The target is an ankyrin repeat domain-containing protein from Verrucomicrobiales.

Target sequence: MSSTRPEWYQFRDVLERADFSAASALLEGDSSLLHKENGIGESVLHFLAVENNQPAIEWLHTRGADLNATNKFGTPLLFEMAQLGYRDLLLWLVEHGADPKRKDAQGQRIDEYLAEFDKPEMIEFIKQHITP

Starting nanobody, numbered sequentially along its chain: QVQLVESGGGLVQPGRSLRLSCAASGYTLSIYINAWYRQAPGKQRELVASIDPRGSTEYADSVKGRFTISRDNGKNTVYLQMNSLKPEDTAVYYCNVDGERYWGQGTQVTVSS

Predicted starting complex, target first:
Amino acid sequence: MSSTRPEWYQFRDVLERADFSAASALLEGDSSLLHKENGIGESVLHFLAVENNQPAIEWLHTRGADLNATNKFGTPLLFEMAQLGYRDLLLWLVEHGADPKRKDAQGQRIDEYLAEFDKPEMIEFIKQHITP
Amino acid sequence: QVQLVESGGGLVQPGRSLRLSCAASGYTLSIYINAWYRQAPGKQRELVASIDPRGSTEYADSVKGRFTISRDNGKNTVYLQMNSLKPEDTAVYYCNVDGERYWGQGTQVTVSS
């Protein structure tokens, strides 16, 4: 099991402070930063989405980051955002290509996943706005 | 304010067991991925075990079958049960939450005869 690379932290830090000029320069030097993962299998996009940092996610999307990636447990990013209650980011992700009909590694759809967390209000939100 | 407090470390002989605890405040553990990392002298910090919100677990190959991560949501505490300890398990063990965002101060585990 490899350690998290210093450039992963560097890329995360510049994006977290919205220094998009620095982020662009880092990507020009190493385009693999879009996909590099930390110890729990999160790309910088994944990490910042868990932090509900929509401006960074939008920037990463314009650079080709994968909105449909999973963490190392096989949970799609969209499912995590729903479980964390990030309604605005959830809507944005679906609008820009995240697939709300995906199944996780256990074969569950997003509503079945959310049922394990007792999230009836989020399940209803998803039915009304995402998978009517 | 987020605080993660590790406890349970110590000096033990090879073959013995220890149980580490990480109590969290200011942060609900059950809705994020939790993990234990360790760092031996002169080495990089490495992932040892992780647990997701559903309770699914992942382990480093070097500890599979000997270590068990678990969580008590009512106590907002994550544990690492370490059995059959070896000298190569000697390290400072760190509790981690939210994808390497929040870290505890670390607890020393020393396995020596």
């Amino acid at each position: 099991m490899s350690s998290t690379r210093p450039e992963w932290y560097q890329f995360r830090d510049v994006l977290e402070r919205a220094d998009f000029s620095a982020a662009s320069a880092l990507l020009e030097g190493d385009s693999s930063l879009l996909h590099k993962e930390n110890g729990i299998g999160e790309s910088v996009l994944h990490f910042l989405a868990v932090e509900n940092n929509q401006p960074a996610i939008e920037w990463l999307h314009t650079r080709g980051a994968d909105l449909n990636a999973t963490n190392k447990f096989g949970t799609p990013l969209l499912f995590e955002m729903a479980q964390l209650g990030y309604r605005d980011l959830l809507l944005w992700l679906v609008e820009h290509g995240a697939d709300p009909k995906r199944k996780d590694a256990q074969g569950q759809r997003i509503d079945e996943y959310l049922a394990e967390f007792d999230k009836p209000e989020m399940i209803e939100f998803i039915k009304q706005h995402i998978t009517p | 304010q987020v605080q993660l407090v590790e406890s349970g470390g110590g000096l033990v002989q090879p073959g013995r067991s220890l149980r580490l605890s990480c109590a969290a405040s200011g942060y609900t553990l059950s809705i994020y991925i939790n993990a234990w990392y360790r760092q031996a002298p002169g080495k990089q910090r490495e992932l040892v075990a992780s647990i997701d919100p559903r309770g699914s677990t992942e382990y480093a190959d070097s500890v599979k079958g000997r270590f068990t991560i678990s969580r008590d949501n009512g106590k907002n505490t994550v544990y690492l049960q370490m059995n059959s300890l070896k000298p190569e398990d000697t390290a400072v063990y760190y509790c981690n939450v939210d994808g390497e965002r929040y870290w505890g101060q670390g607890t020393q585990v020393t396995v020596s005869s």

None of these binders has been made or tested; structures and outcomes alike are computed.

## Variant 1: Arg54Asn, Asp98Asn

The Arg54Asn/Asp98Asn form of the binder is predicted to grip the target far less tightly than the starting design. In CDR2, Arg54 originally forms salt bridges with target Asp104 and Glu116 and lies against Tyr113 and Phe117. Short, neutral asparagine probably cannot replace it, although the variant has no reliable pose in which to examine either mutation. The start remains the running best.

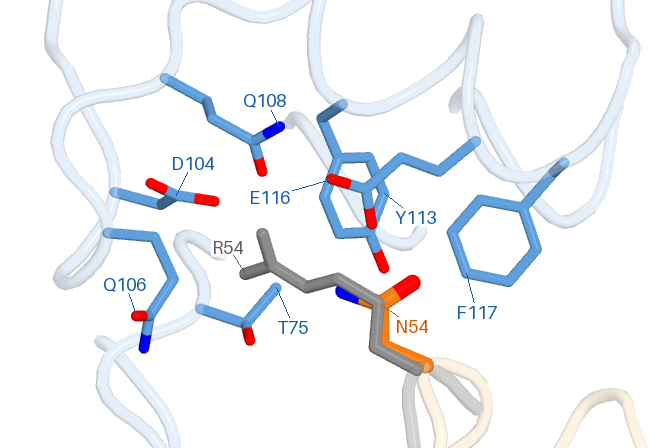
Arg54Asn, with the old side chain gray, the new one orange, and target residues including Asp104, Glu116 and Phe117 blue. In every panel, a dashed line is a polar contact in that particular model; the description keeps to bonds found in a majority of the models.

## Variant 2: Tyr32Arg, Gly99Thr

Following Tyr32Arg and Gly99Thr, the binder is expected to bind about as strongly as before. Arg32 in CDR1 keeps the tyrosine's contact with target Val50 and trades Leu84 for a salt bridge with Glu42. Thr99 in CDR3 rests against target Ile40 and Phe47 but lacks glycine's backbone hydrogen bond to Asn38. Gains and losses seem to cancel, and neither mutation is kept.

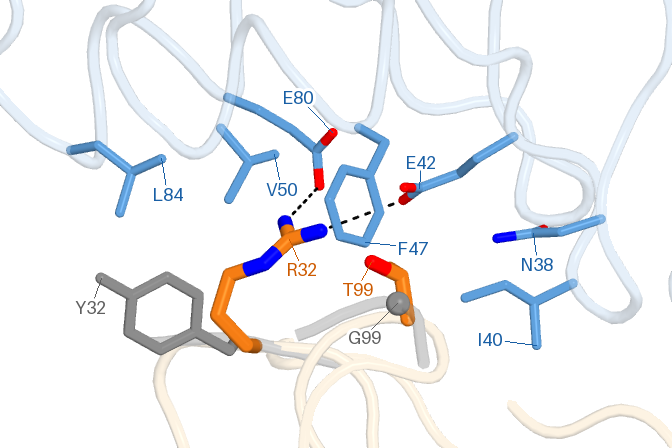
Tyr32Arg and Gly99Thr with target Asn38, Ile40, Glu42, Phe47, Val50 and Leu84.

## Variant 3: Glu58Ser, Asp98Asn

Modelling Glu58Ser with Asp98Asn suggests better binding to the target. Binder Asp98 sits near the like charge of target Glu51, whereas the similarly sized, neutral Asn98 hydrogen-bonds to it. Binder Ser58 retains contact with target Phe73 but loses Lys72. Relief of repulsion is a plausible cause, though the mutations are not tried separately. Both enter the running best.

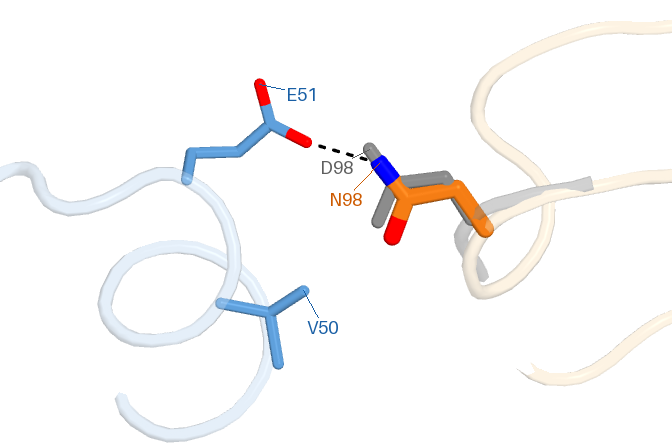
Asp98Asn beside target Val50 and Glu51.

## Variant 4: Ile33Trp, Gly99Thr

If Ile33Trp and Gly99Thr are made, predicted binding is severely compromised, and the binder cannot be placed with confidence. Binder Ile33 normally nestles against target Ile40 and Phe73. Since Gly99Thr is tolerated in variant 2, albeit with another partner, suspicion falls on tryptophan crowding this hydrophobic spot. The running best stands.

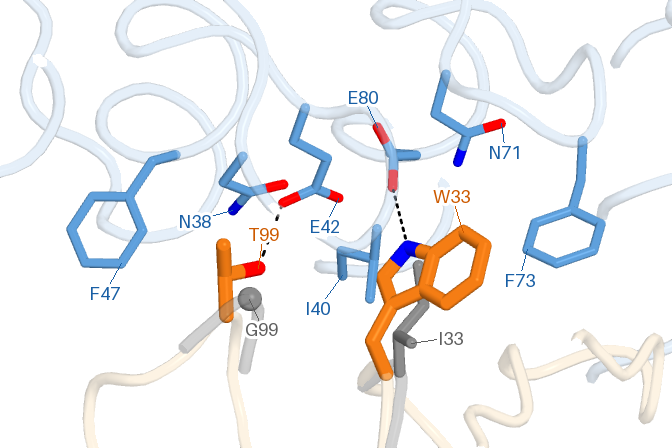
Ile33Trp and Gly99Thr with target Asn38, Ile40, Phe47 and Phe73.

## Variant 5: Ile31Asp, Ser56Leu

The computed consequence of Ile31Asp and Ser56Leu is strengthened binding. Leu56 in CDR2 stays against target Phe73 and replaces serine's hydrogen bond to Gln106 with packing. Binder Asp31 touches target Leu84 as isoleucine does. Meanwhile, binder Arg54 gains a hydrogen bond to target Thr75, losing one to Gln106 and its salt bridge with Glu116. More nonpolar surface beside Phe73 may explain the net gain. Both mutations carry forward.

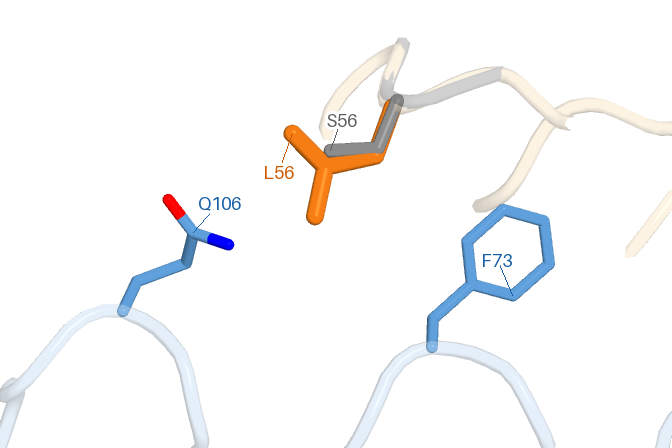
Ser56Leu beside target Phe73 and Gln106.

## Variant 6: Gly99Arg, Arg101Gly

Variant Gly99Arg/Arg101Gly behaves in the model as a badly compromised binder. Removing the Arg101 side chain from CDR3 erases salt bridges with target Glu16 and Glu51. The new Arg99 leans on target Phe47 without restoring them, and the backbone hydrogen bond to Asn38 disappears. The placement of the positive charge apparently matters, and the pair is dropped.

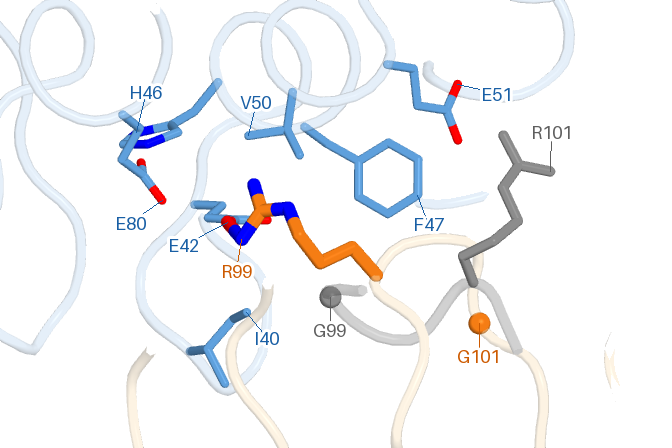
Gly99Arg and Arg101Gly with target Ile40, Glu42, Phe47 and Glu51.

## Variant 7: Ile51Tyr, Asn98Trp

The Ile51Tyr/Asn98Trp form is predicted to hold the target much less tightly. In the running best, binder Ile51 only grazes target Phe73, and binder Asn98 now just brushes target Phe47, Val50 and Glu51. Light contact need not mean room for an aromatic ring, but without a dependable pose, crowding is only a guess. Neither mutation is kept.

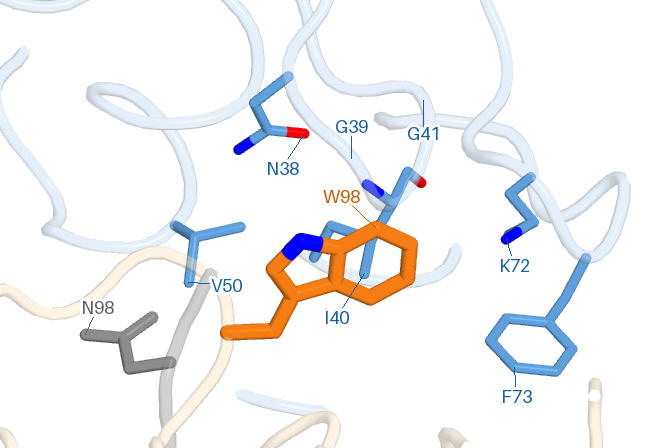
Asn98Trp, overlaid on the earlier design's pose, with target Asn38, Ile40, Val50 and Phe73.

## Variant 8: Ser50Arg, Asp52Asn

Following Ser50Arg and Asp52Asn, the binder is expected to bind far more weakly. Both original CDR2 residues lie against target Phe73. Asparagine roughly preserves aspartate's shape, so the long, charged arginine seems the likelier disruption, though no trustworthy complex emerges to support this. The running best is unchanged.

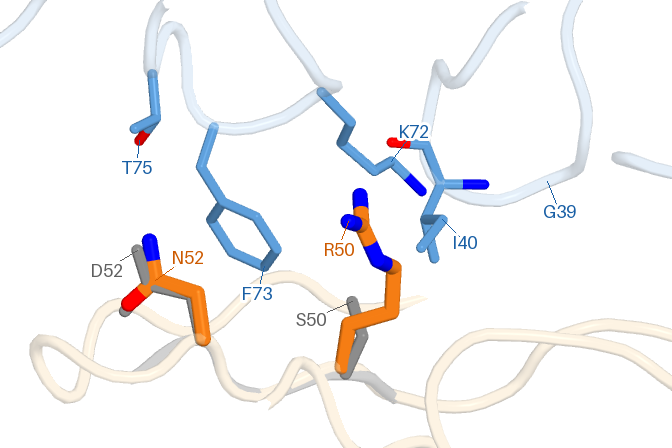
Ser50Arg and Asp52Asn, overlaid on the earlier design's pose, with target Ile40, Lys72 and Phe73.

## Variant 9: Gly55Ser, Ser58Leu

Modelling Gly55Ser with Ser58Leu suggests better binding. Where binder Ser58 meets only target Phe73, leucine also reaches Lys72, whose long hydrocarbon stem can suit a nonpolar neighbour. Binder Ser50 regains contact with Phe73, and framework Gln44 hydrogen-bonds to target Ser3. Position 55 makes no lasting contact before or after, but could influence the loop's shape. This variant becomes the running best.

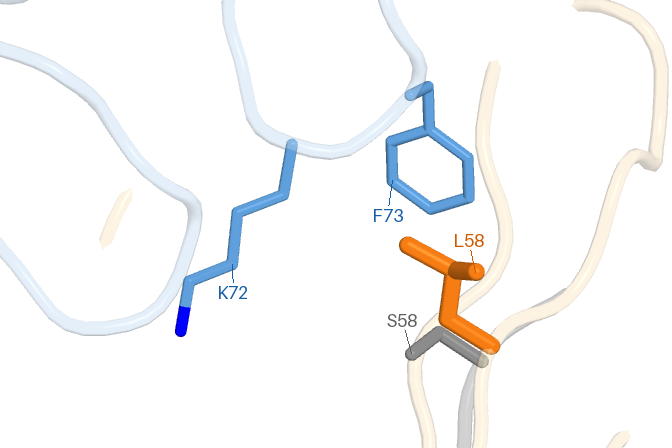
Ser58Leu beside target Lys72 and Phe73.

## Variant 10: Pro53Trp, Arg54His

If Pro53Trp and Arg54His are made, binding is predicted to suffer greatly. Binder Pro53 rests on target Phe117, while binder Arg54 pairs with target Asp104 and hydrogen-bonds to Gln108. Histidine is shorter and mostly uncharged, and tryptophan adds bulk while removing proline's backbone constraint. Either could unsettle CDR2, but the variant's pose is too uncertain to tell. Both are discarded.

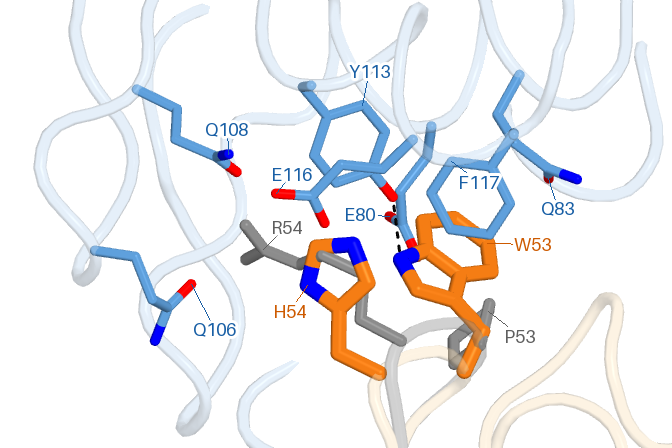
Pro53Trp and Arg54His with target Gln108, Tyr113, Glu116 and Phe117.

## Variant 11: Ile33Val, Glu100Leu

The predicted consequence of Ile33Val and Glu100Leu is greatly weakened binding. Binder Val33 preserves the contacts with target Ile40 and Phe73. In CDR3, however, Glu100 hydrogen-bonds to target Thr4, Tyr9 and the Gly39 backbone, whereas leucine merely skims Arg12 and Phe47. Neighbouring binder Gly99 also loses its bond to target Asn38. Loss of this polar network is the likely cause, and the running best stays.

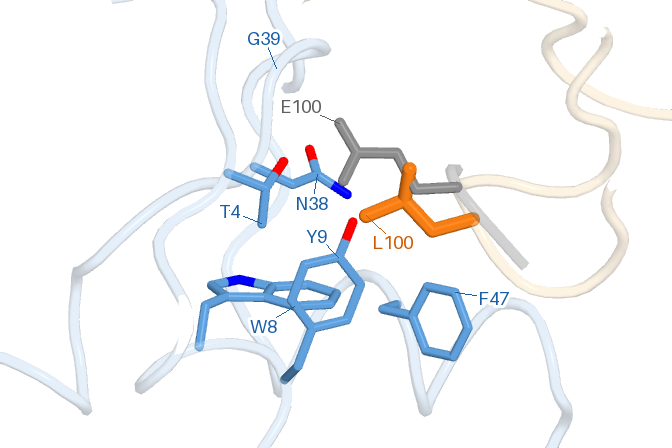
Glu100Leu with target Thr4, Tyr9, Asn38 and Gly39.

## Variant 12: Tyr32Gly, Pro53Leu

Variant Tyr32Gly/Pro53Leu is modelled as a much poorer binder. Binder Tyr32 covers the hydrophobic target residues Val50 and Leu84, and glycine offers nothing in its place. Binder Leu53 keeps target Phe117 and adds Gln83. That addition apparently cannot offset the missing ring, and losing proline may carry its own cost. Neither mutation is retained.

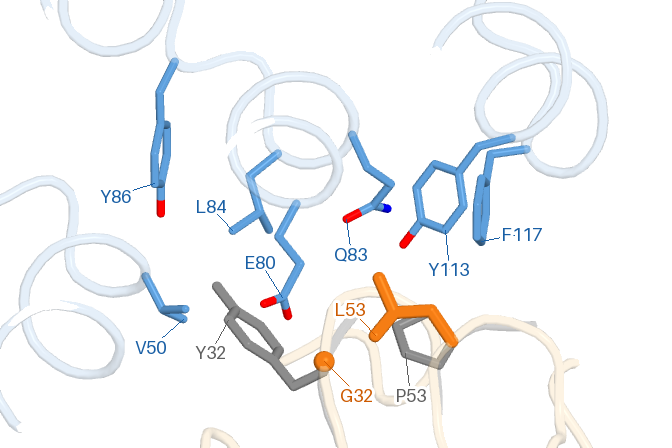
Tyr32Gly and Pro53Leu with target Val50, Gln83, Leu84 and Phe117.

## Variant 13: Ile51Phe, Pro53Ile

The Ile51Phe/Pro53Ile form has a far looser predicted grip. Binder Phe51, like isoleucine, hardly reaches target Phe73, while binder Ile53 keeps target Phe117 and adds Gln83. Elsewhere, binder Glu100 gains packing, but Ser50 leaves target Phe73 and Gln44 loses its hydrogen bond to target Ser3. These modest shifts do not explain so large a drop. The running best holds.

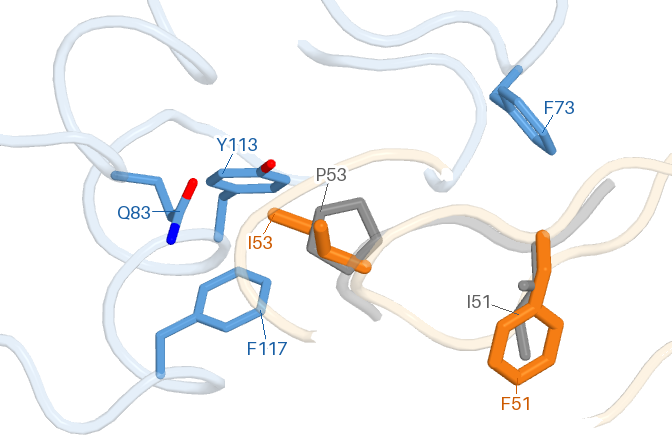
Ile51Phe and Pro53Ile with target Phe73, Gln83, Tyr113 and Phe117.

## Variant 14: Ile33Gln, Arg101Val

Following Ile33Gln and Arg101Val, computed binding is far weaker, with no convincing bound arrangement. Glutamine brings a polar amide to the binder position facing target Ile40 and Phe73, and valine cannot reproduce arginine's salt bridges with target Glu16 and Glu51. Both changes plausibly hurt, and neither carries forward.

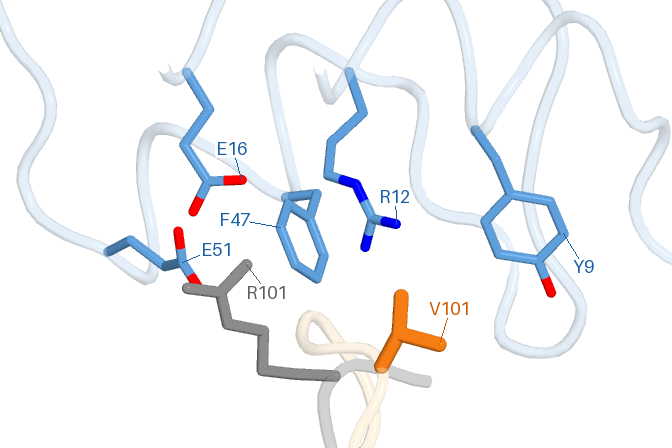
Arg101Val, overlaid on the earlier design's pose, with target Glu16, Phe47 and Glu51.

## Variant 15: Ile33Asn, Ile51Met

Modelling Ile33Asn with Ile51Met suggests poorer binding. Binder Asn33 still meets target Ile40 but loses Phe73, as does binder Ser50. Met51 remains as marginal to the interface as the isoleucine it replaces. Thinner packing around the Phe73 ring is a reasonable explanation, and the pair is set aside.

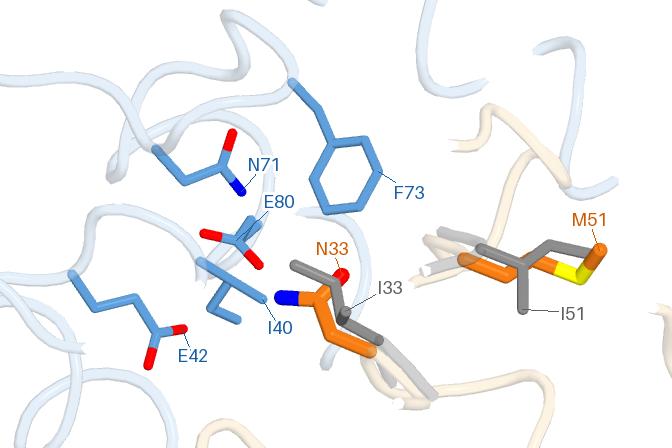
Ile33Asn and Ile51Met with target Ile40, Asn71 and Phe73.

## Variant 16: Leu58Trp, Arg101Asn

If Leu58Trp and Arg101Asn are made, binding is expected to be heavily compromised. Asparagine lacks the charge and reach with which binder Arg101 engages target Glu16 and Glu51. Tryptophan may also fit less well than leucine against target Lys72 and Phe73, but the pose is unresolved and the effects cannot be separated. The running best is retained.

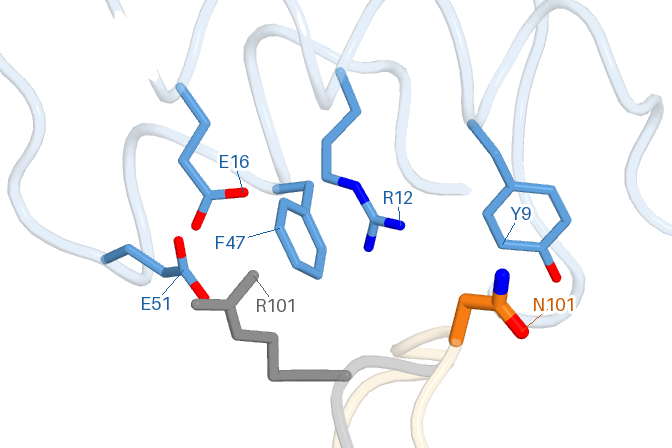
Arg101Asn, overlaid on the earlier design's pose, with target Arg12, Glu16, Phe47 and Glu51.

## Final design

The overall best is variant 9, which carries Ile31Asp, Gly55Ser, Ser56Leu, Glu58Leu and Asp98Asn. It is predicted to bind far better than the start, with a confidently modelled interface.

Final sequence: QVQLVESGGGLVQPGRSLRLSCAASGYTLSDYINAWYRQAPGKQRELVASIDPRSLTLYADSVKGRFTISRDNGKNTVYLQMNSLKPEDTAVYYCNVNGERYWGQGTQVTVSS

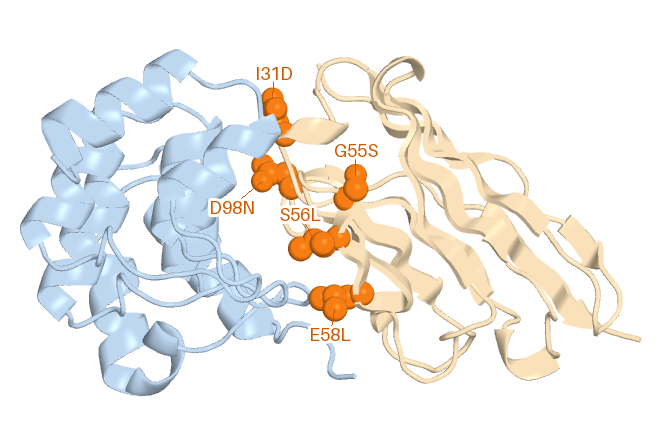
The final complex, with the target pale blue, the binder pale orange, and side chains that differ from the start as orange spheres.

## What this target wants

The predictions favor nonpolar packing around target Phe73, supplied by binder Ile33, Leu56 and Leu58 alongside the small Ser50 and Asp52. They also favor binder Tyr32 against target Val50 and Leu84, although arginine there is tolerated together with Thr99, and binder Pro53 against target Phe117.

The favored polar residues are precisely placed: binder Arg54 toward target Asp104, Arg101 toward target Glu16 and Glu51, and Glu100 toward target Thr4, Tyr9 and Gly39. Near target Glu51, neutral asparagine appears preferable to an acid at binder position 98.

Because every variant pairs its mutations, these single-position preferences are inferences. With that caution, the predictions argue against replacing binder Pro53, Arg54, Glu100 or Arg101, removing the side chain at 32, putting polar or very large residues at 33, and adding bulk at 50, 51 or 98.